# Shaping an antibody against primosomal replication protein N

The starting design is an antibody Fv modelled against the strands and loops of primosomal replication protein N from Alcaligenaceae. All structures and binding effects here come from computation, not measurement.

Target sequence: MNRVQLRLLLSEVQPLRYTPAGLSVLDLVLRHQSEVIEAAHPRQLDFELEARAIGEVAEALSRLELGSFIEVEGFLNSTRKDSRRLILHIQRFTVVASNSIIV

Starting design: VH: QVQLVESGPALVKPTQTLTLTCSFSGFSLSTAAFTPSWIRQPPGKALEWLALIYWKDNVAYSSSLKTRLTISKDTSKSQVVLTMTNMDPVDTATYYCARTIYDYEDAYQYFDLWGRGTLVTVSS VL: QPVLTQPPSASGTPGQRVTISCSGSSSIIGYRGVSWYQQVPGTAPKLLIYGDDDRASGVPDRFSGSKSATSASLAISGLQSEDEADYYCAAWGFRGTYGEVFGGGTKLTVL

Predicted complex (target, then binder):
């Protein structure tokens, strides 16, 4: 099982790129902020996440304004063979109401 | 079989607009398989990527030069055109067109086919 | 900030093995594949290596590429006089630098 669900802020988006077969590819940077309880203690989370989308999802994401909040579902993989760098592959998303303080 | 040929003026005066044309043979600009880029090289210096255009007419520009660059294509003529405004002597370079390949599975991009280049000198 | 750094020169004698380095951040080299180009003076660049270690069509197997998280290398074994040229690494920039980024180039002299 490799499934990630996160609420994220759209902070950076590169222009769409295309493979020779015509597949749309989008590279993004997303920001997560939230509070969780770990071992009975509140913990603030605040981090950036590199992400990628392909096809129709990539095209739809490319039309969003920076600063949009989205709820994403996808999976993690390495950026390249033998890399320790992770990237989130976004399989689907929804746009959510803006609420920067809850995260 | 696929060939790229750059053409344009050899000499441009400061402040003028440069227009370069890349002519293709052996391939169609209406397919995703061919994405042309422009790359330049000042004499004795490194290569610098300038722009590309996809078959859907989406474009990308070098961030440092994007206000001066326009790339377009004419599929019926098998041509891609680069326009660069406000030329300066530092823009003296050999200008190349090249085929750009992006491989999603291995997450890399490269230029597998190059034209011979055209030297553009900017001086008064 | 320079994205990709190469030594300005390298040299070797025929038959030797020469290695040319290309250093950069992990957000570039670790994120995107590295390509290598050969440029004989007065000619257009020619693709040698793509995807860190794949040889382009027609490139002899004495040319090889390798990569770590922040560095890429081009190795030339069995050095020949026709290998005298400039060599460039390249990768697509991300965060801070947008577009294809080339290293400064390495002039290889065959003694």
């Amino acid at each position: 099982m490799n499934r990630v669900q996160l609420r994220l802020l759209l902070s950076e988006v590169q222009p769409l790129r295309y493979t020779p077969a015509g597949l749309s590819v989008l590279d993004l940077v997303l920001r997560h902020q939230s509070e969780v309880i770990e071992a009975a203690h509140p913990r603030q989370l605040d981090f950036e996440l590199e992400a990628r989308a392909i096809g129709e999802v990539a095209e739809a994401l490319s039309r969003l304004e920076l600063g949009s909040f989205i709820e994403v579902e996808g999976f993690l993989n390495s950026t390249r063979k033998d890399s320790r760098r992770l990237i989130l592959h976004i399989q689907r998303f929804t746009v959510v109401a803006s609420n920067s303080i809850i995260v | 079989q696929v060939q790229l040929v750059e053409s344009g003026p050899a000499l441009v005066k400061p402040t003028q607009t440069l227009t370069l044309t890349c002519s293709f043979s052996g391939f169609s600009l209406s397919t995703a398989a061919f994405t042309p880029s422009w790359i330049r090289q000042p004499p004795g210096k490194a290569l610098e990527w300038l722009a590309l255009i996809y078959w859907k007419d989406n474009v990308a520009y070098s961030s440092s030069l994007k206000t001066r660059l326009t790339i377009s294509k004419d599929t019926s003529k098998s041509q891609v055109v680069l326009t660069m405004t406000n030329m300066d002597p530092v823009d003296t370079a050999t200008y190349y067109c090249a085929r750009t390949i992006y491989d999603y599975e291995d997450a890399y991009q490269y230029f597998d086919l190059w034209g011979r280049g055209t030297l553009v000198t900017v001086s008064s | 900030q320079p994205v990709l750094t190469q030594p300005p020169s390298a040299s070797g004698t025929p038959g030797q093995r020469v290695t040319i380095s290309c250093s950069g951040s992990s957000s570039i080299i670790g994120y995107r594949g590295v390509s290598w180009y050969q440029q004989v003076p007065g000619t257009a660049p020619k693709l040698l290596i793509y995807g860190d270690d794949d040889r382009a069509s027609g490139v002899p197997d004495r040319f090889s590429g390798s990569k770590s998280a922040t560095s890429a290398s081009l190795a030339i074994s069995g050095l020949q006089s026709e290998d005298e040229a400039d060599y460039y690494c390249a990768a697509w920039g991300f965060r801070g630098t947008y577009g294809e980024v080339f290293g400064g180039g390495t002039k290889l002299t065959v003694l």

Binder residues carry H: for the heavy chain or L: for the light chain, and target residues have no prefix. Numbering runs sequentially along each chain.

The heavy chain sits over the target's Arg17 to Gly22 stretch and reaches a patch formed by Val25, Arg52 and Ile54. The light chain meets the acidic Glu12, Asp27, Glu48 and Glu50, along with the loop bearing Thr79 and Arg80. Each candidate is made from the running best, initially this design, and compared with it.

Candidate 1 combines H:Lys56Pro, L:Gly51Asp and L:Phe94Ala. The lysine touches Tyr18 and pairs with Glu59, the glycine grazes Arg80, and the phenylalanine lies against Gln14, Asp27, Val29 and Glu50. This sequence is predicted to bind far more loosely and is dropped. No reliable pose emerges. Losing both a salt bridge and a broad ring contact is a plausible cause.

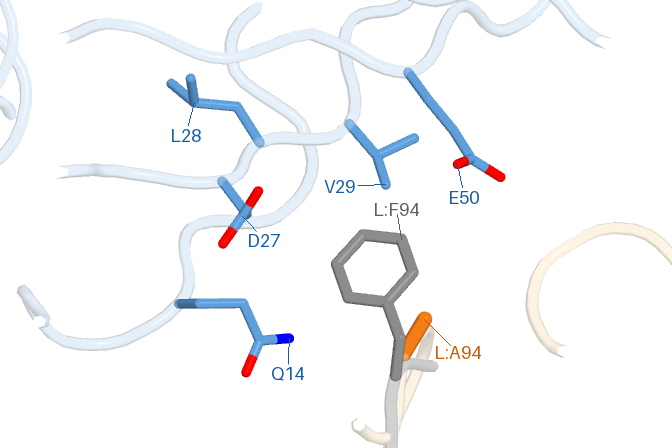
L:Phe94Ala beside Gln14, Asp27, Val29 and Glu50, with the old side chain gray, the new one orange and target residues blue. Each close-up shows one of several predicted models, with close polar atoms joined by dashes; the text counts only contacts that most of the models share.

Candidate 2 makes H:Ala32Gly and H:Asp106His. The alanine rests on Pro20, and the aspartate has a backbone hydrogen bond with Arg80. The computed effect is unfavorable for binding, so neither is kept. The binder cannot be placed with confidence, though removing a methyl group and a negative charge near arginine could each cost something.

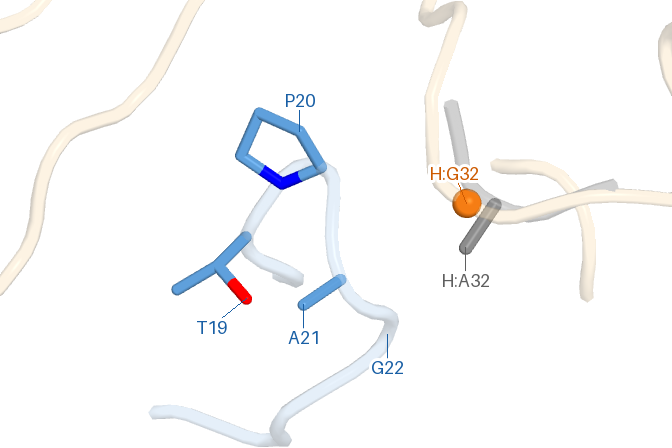
H:Ala32Gly beside Thr19, Pro20, Ala21 and Gly22.

Candidate 3 tries L:Ser27Leu, where serine brushes Arg85, and L:Phe94Tyr, where the ring covers Gln14, Asp27, Val29 and Glu50. The prediction is that it may well bind much as before, and the running best stays. Leucine also only brushes Arg85, while tyrosine packs against Glu50 and hydrogen-bonds to it. That bond may offset the narrower packing.

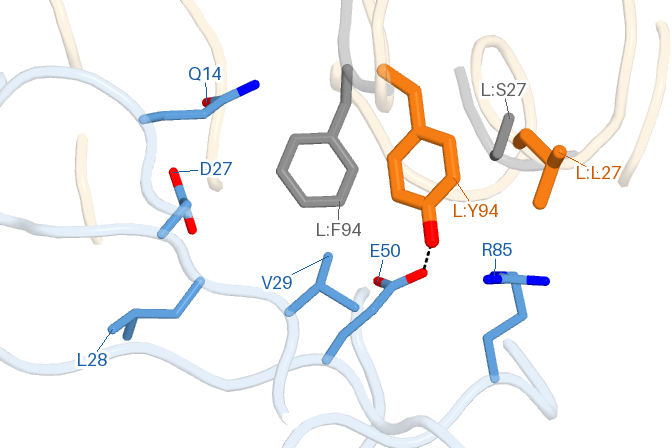
L:Phe94Tyr and L:Ser27Leu with Gln14, Val29, Glu50 and Arg85.

Candidate 4 brings H:Asn58Tyr, L:Tyr31Arg and L:Phe94Gly. The asparagine hydrogen-bonds to Tyr18, the tyrosine bonds to Asp27 and touches Thr79 and Ile87, and the phenylalanine covers the surface around Val29. With these in place, predicted binding falls, and they are discarded. There is no dependable pose, but stripping two interface rings from the light chain probably sacrifices packing.

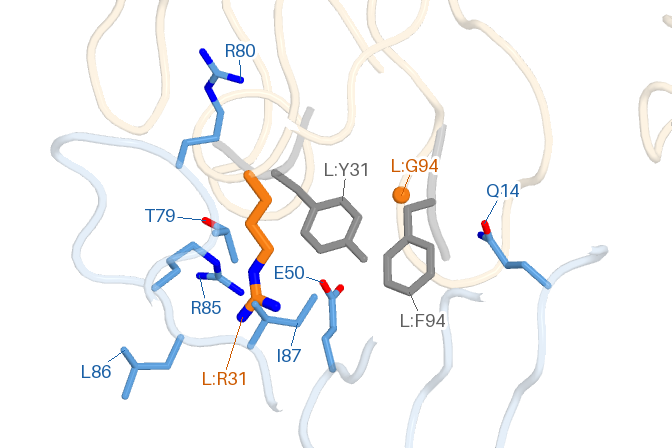
L:Tyr31Arg and L:Phe94Gly with Gln14, Glu50, Thr79 and Ile87.

Candidate 5 pairs L:Gly33Leu with L:Trp92Arg. The glycine just reaches Arg80, and the tryptophan leans on Arg17. The pair greatly weakens predicted affinity and is left behind. The binder's placement is uncertain. A new positive charge might repel Arg17, and leucine might not fit the space glycine occupies.

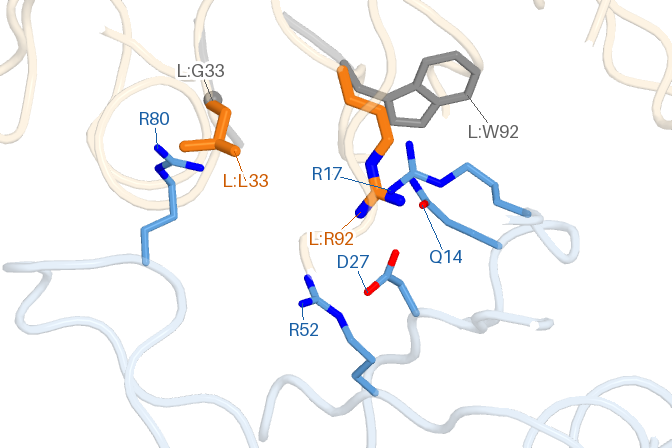
L:Trp92Arg and L:Gly33Leu laid onto the earlier design's pose, near Arg17, Asp27, Arg52 and Arg80.

Candidate 6 carries H:Tyr54Leu and H:Asn58Asp. The tyrosine contacts Arg17 and Tyr18, and the asparagine both touches and hydrogen-bonds to Tyr18. This sequence is expected to bind much more loosely, so the starting design remains the running best. No trustworthy pose is available, but both mutations could disturb the hold on Tyr18, one removing a ring and the other a hydrogen-bond donor.

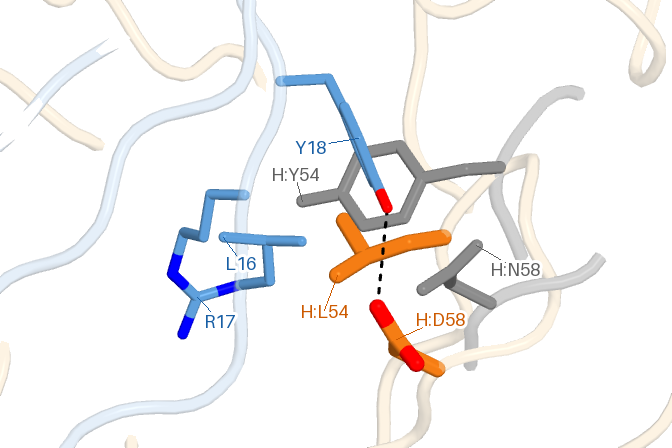
H:Tyr54Leu and H:Asn58Asp beside Leu16, Arg17 and Tyr18.

Candidate 7 introduces H:Tyr104Glu and H:Gln109Glu. The tyrosine covers Val25, Arg52 and Ile54, and the glutamine hydrogen-bonds to Arg17. The computed effect is favorable for binding, and this becomes the running best. H:Glu109 forms a salt bridge with Arg17, and H:Glu104 rests on Thr19. H:Ala107 gains a backbone hydrogen bond with Arg17, while L:Tyr31 loses its bond to Asp27. Charge pairing at Arg17 may outweigh the lost packing, although neither mutation is tested alone.

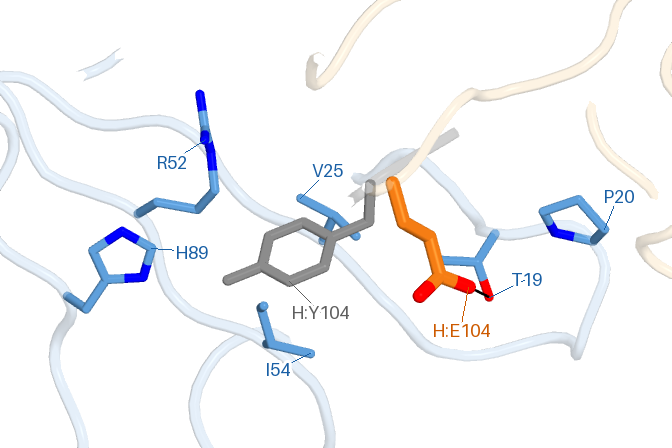
H:Tyr104Glu with Thr19, Val25, Arg52 and Ile54.

Candidate 8 makes H:Tyr102Phe and L:Gly30Asp. The tyrosine touches Arg17, Tyr18, Thr19 and Val25, while the glycine skims Thr79, Arg80 and Ser83. As modelled, it may well bind about as avidly as before, and it is not adopted. Phenylalanine contacts Arg17 and Pro20, and aspartate hydrogen-bonds to Ser83 and, through backbone, Arg85. L:Tyr31 regains Asp27, but H:Glu109 loses its salt bridge, so gains and losses may cancel.

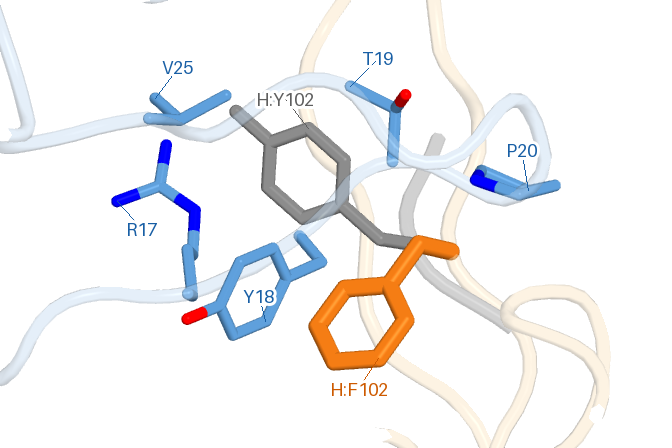
H:Tyr102Phe beside Arg17, Tyr18, Thr19, Pro20 and Val25.

Candidate 9 combines H:Glu104Tyr, L:Tyr31Arg and L:Phe94Tyr. The glutamate touches Thr19; the tyrosine, Glu50, Thr79 and Arg85; and the phenylalanine, Gln14, Val29 and Glu50. With these in place, computed binding falls, and the running best stands. H:Tyr104 recovers its old patch and L:Arg31 pairs with Glu50, but L:Tyr94 misses Gln14 and H:Ala107 loses its bond with Arg17. These mixed changes do not clearly explain the decline.

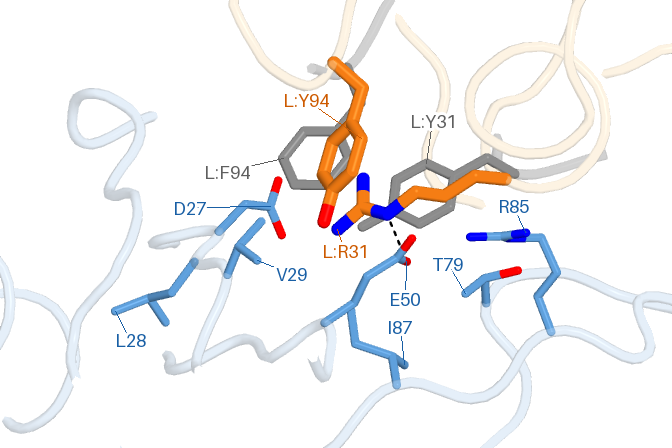
L:Tyr31Arg and L:Phe94Tyr with Val29, Glu50, Thr79 and Arg85.

Candidate 10 tries H:Ala32Val, H:Glu109Trp and L:Tyr98His. The alanine skims the turn around Pro20, the glutamate pairs with Arg17, and the tyrosine touches Gln14. The set sharply weakens predicted affinity and is dropped. No convincing pose results. Tryptophan cannot replace the salt bridge to Arg17, which makes it a likely contributor.

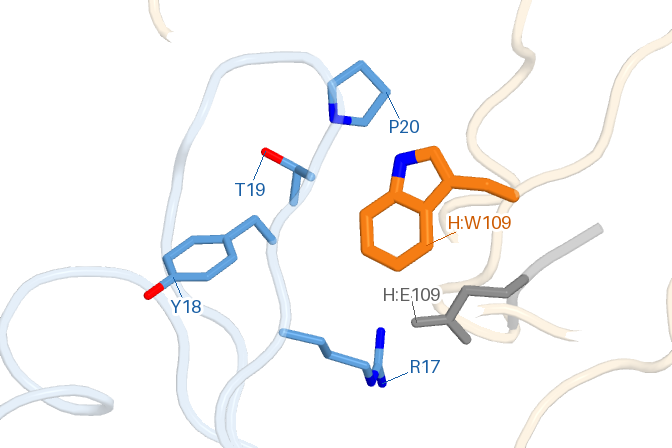
H:Glu109Trp beside Arg17, Tyr18, Thr19 and Pro20.

Candidate 11 carries H:Ala32Ile, L:Ser27Trp and L:Tyr98Thr. The alanine lightly touches the Pro20 turn, the serine grazes Arg85, and the tyrosine rests on Gln14. This sequence is predicted to bind more loosely and is set aside. Isoleucine and tryptophan make only glancing contacts, and threonine meets Pro15. Some contacts appear elsewhere, but H:Ala107 loses its bond with Arg17 and L:Phe94's neighbor in space, L:Tyr31, leaves Arg85. The added bulk may shift the fit without adding much packing of its own.

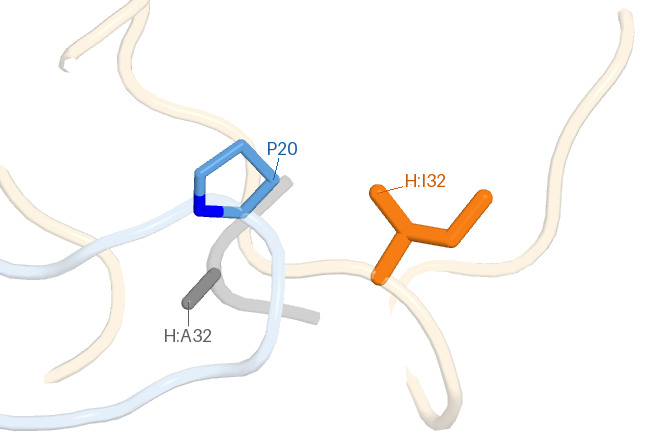
H:Ala32Ile beside Pro20, with the old binder laid onto the new pose.

Candidate 12 pairs H:Ala107Tyr with L:Tyr31Phe. The alanine has a backbone hydrogen bond with Arg17, and the tyrosine contacts Glu50, Thr79 and Arg85. The modelled effect is favorable for binding, and both join the running best. H:Tyr107 covers Val25, Arg52 and Ile54, the patch H:Tyr104 once occupied. L:Phe31 keeps the tyrosine's contacts and adds Asp27 and Ile87, while L:Arg95 trades a salt bridge with Glu12 for one with Glu50. Better burial of nonpolar surface by either ring could explain the gain.

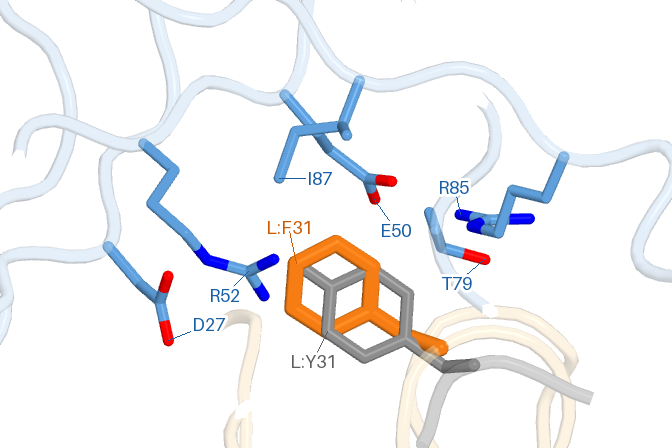
L:Tyr31Phe among Asp27, Glu50, Thr79, Arg85 and Ile87.

Candidate 13 brings L:Arg32Asn, L:Arg95Lys and L:Tyr98Val. L:Arg32 bonds to Gln14 and Asp27 but lies near the positive Arg17 and Arg52. L:Arg95 pairs with Glu48 and Glu50, and the tyrosine touches Gln14 and Pro15. By prediction, the binder may well hold on much as before, so nothing is carried forward. Lysine keeps both salt bridges, valine keeps Pro15, and asparagine only grazes Arg80. Relief from repulsion may balance the lost bonds.

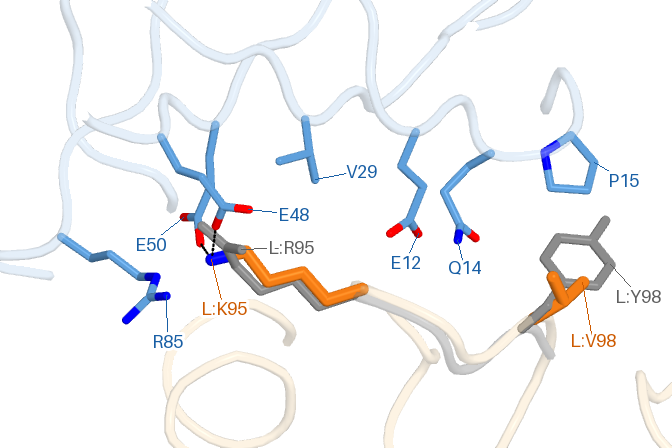
L:Arg95Lys and L:Tyr98Val with Gln14, Pro15, Glu48 and Glu50.

Candidate 14 makes L:Ser26Met, L:Phe94Val and L:Arg95Asp. The serine hydrogen-bonds to Arg85, the phenylalanine spans Gln14, Asp27 to Val29 and Glu50, and the arginine pairs with Glu48 and Glu50. With these in place, predicted binding falls steeply, and they are discarded. None of the new residues holds a stable target contact. Aspartate is probably repelled by the glutamates, and valine is likely too small to stand in for the ring.

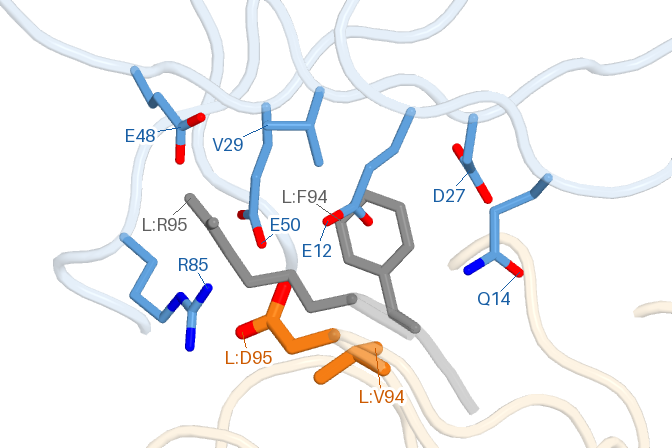
L:Arg95Asp and L:Phe94Val with Glu12, Val29, Glu48 and Glu50.

Candidate 15 tries H:Asp106Phe and L:Gly93Thr. The aspartate forms a salt bridge with Arg80, and the glycine has a backbone hydrogen bond with Gln14. The pair leaves predicted affinity about as it is and is not kept. Phenylalanine lies against Arg80 and Lys81, and threonine preserves the backbone bond. New contacts around Arg80 may compensate for the salt bridge and for light-chain contacts lost at Glu12, Gln14 and Arg17.

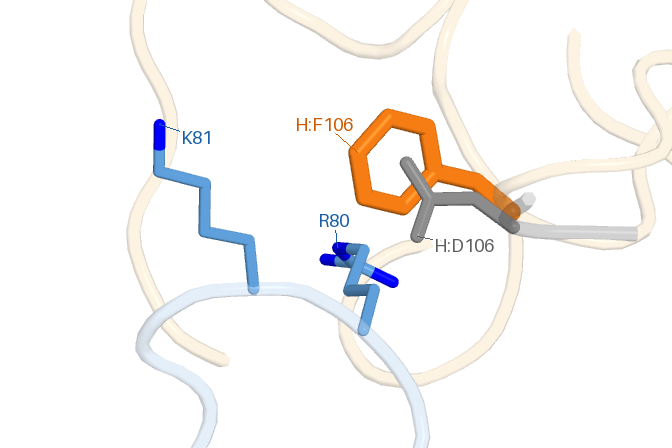
H:Asp106Phe beside Arg80 and Lys81.

Candidate 16 combines H:Tyr102Phe, H:Glu104Asp and L:Arg32Tyr. The tyrosine hydrogen-bonds to Arg17 and covers Arg17 to Pro20 and Val25, the glutamate touches Thr19 and Pro20, and the arginine bonds to Gln14 and Asp27 while close to Arg17 and Arg52. The set improves predicted affinity and becomes the running best. H:Phe102 and H:Asp104 retain their predecessors' packing. L:Tyr32 hydrogen-bonds to Gln14 and Asp27 and leans on Arg17. It plausibly removes repulsion while keeping the polar partners that asparagine gives up, though its share of the gain is not isolated.

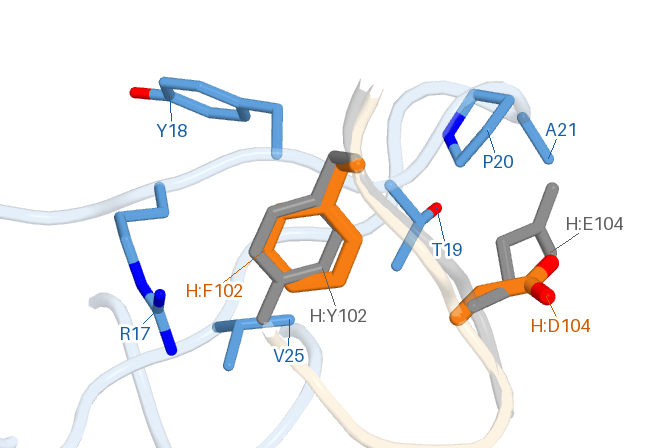
H:Tyr102Phe and H:Glu104Asp with Arg17, Tyr18, Thr19, Pro20 and Val25.

The best design overall is candidate 16: VH: QVQLVESGPALVKPTQTLTLTCSFSGFSLSTAAFTPSWIRQPPGKALEWLALIYWKDNVAYSSSLKTRLTISKDTSKSQVVLTMTNMDPVDTATYYCARTIFDDEDYYEYFDLWGRGTLVTVSS VL: QPVLTQPPSASGTPGQRVTISCSGSSSIIGFYGVSWYQQVPGTAPKLLIYGDDDRASGVPDRFSGSKSATSASLAISGLQSEDEADYYCAAWGFRGTYGEVFGGGTKLTVL

It differs from the start by H:Tyr102Phe, H:Tyr104Asp, H:Ala107Tyr, H:Gln109Glu, L:Tyr31Phe and L:Arg32Tyr. Its predicted binding is far better than the starting design's, with moderate confidence in the modelled interface.

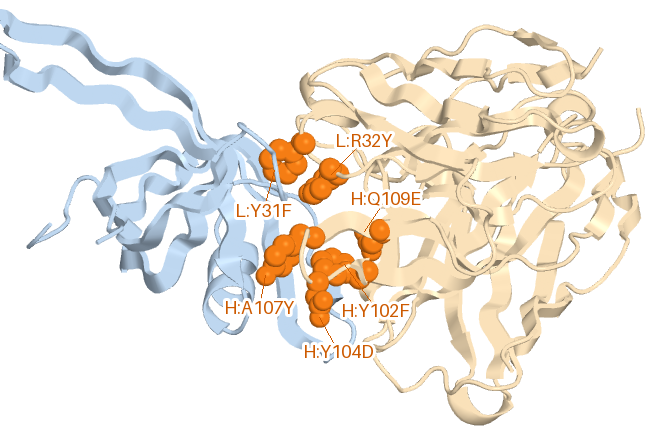
The whole final complex, with the target pale blue, the binder pale orange and side chains that differ from the start as orange spheres.

The predictions favor surrounding the target's Arg17 with negative charge and aromatic rings: H:Glu109 for the salt bridge, and H:Tyr54, H:Phe102 and L:Tyr32 for packing. They also favor rings over the partly nonpolar patches, with H:Tyr107 on Val25 and Ile54, L:Phe31 on Thr79 and Ile87, and L:Phe94 around Val29. The acidic Glu48 and Glu50 suit a positive side chain at L:95, whether arginine or lysine. A short acid fits at H:104, and H:Lys56 and H:Asn58 appear worth preserving against Tyr18.

The predictions disfavor candidates that shrink L:Phe94, reverse the charge at L:95, put arginine at L:31 or L:92, place tryptophan at H:109, replace H:Ala32 or disturb the residues holding Tyr18. Because every candidate changes several residues, each of these preferences is an inference from mutations tried together.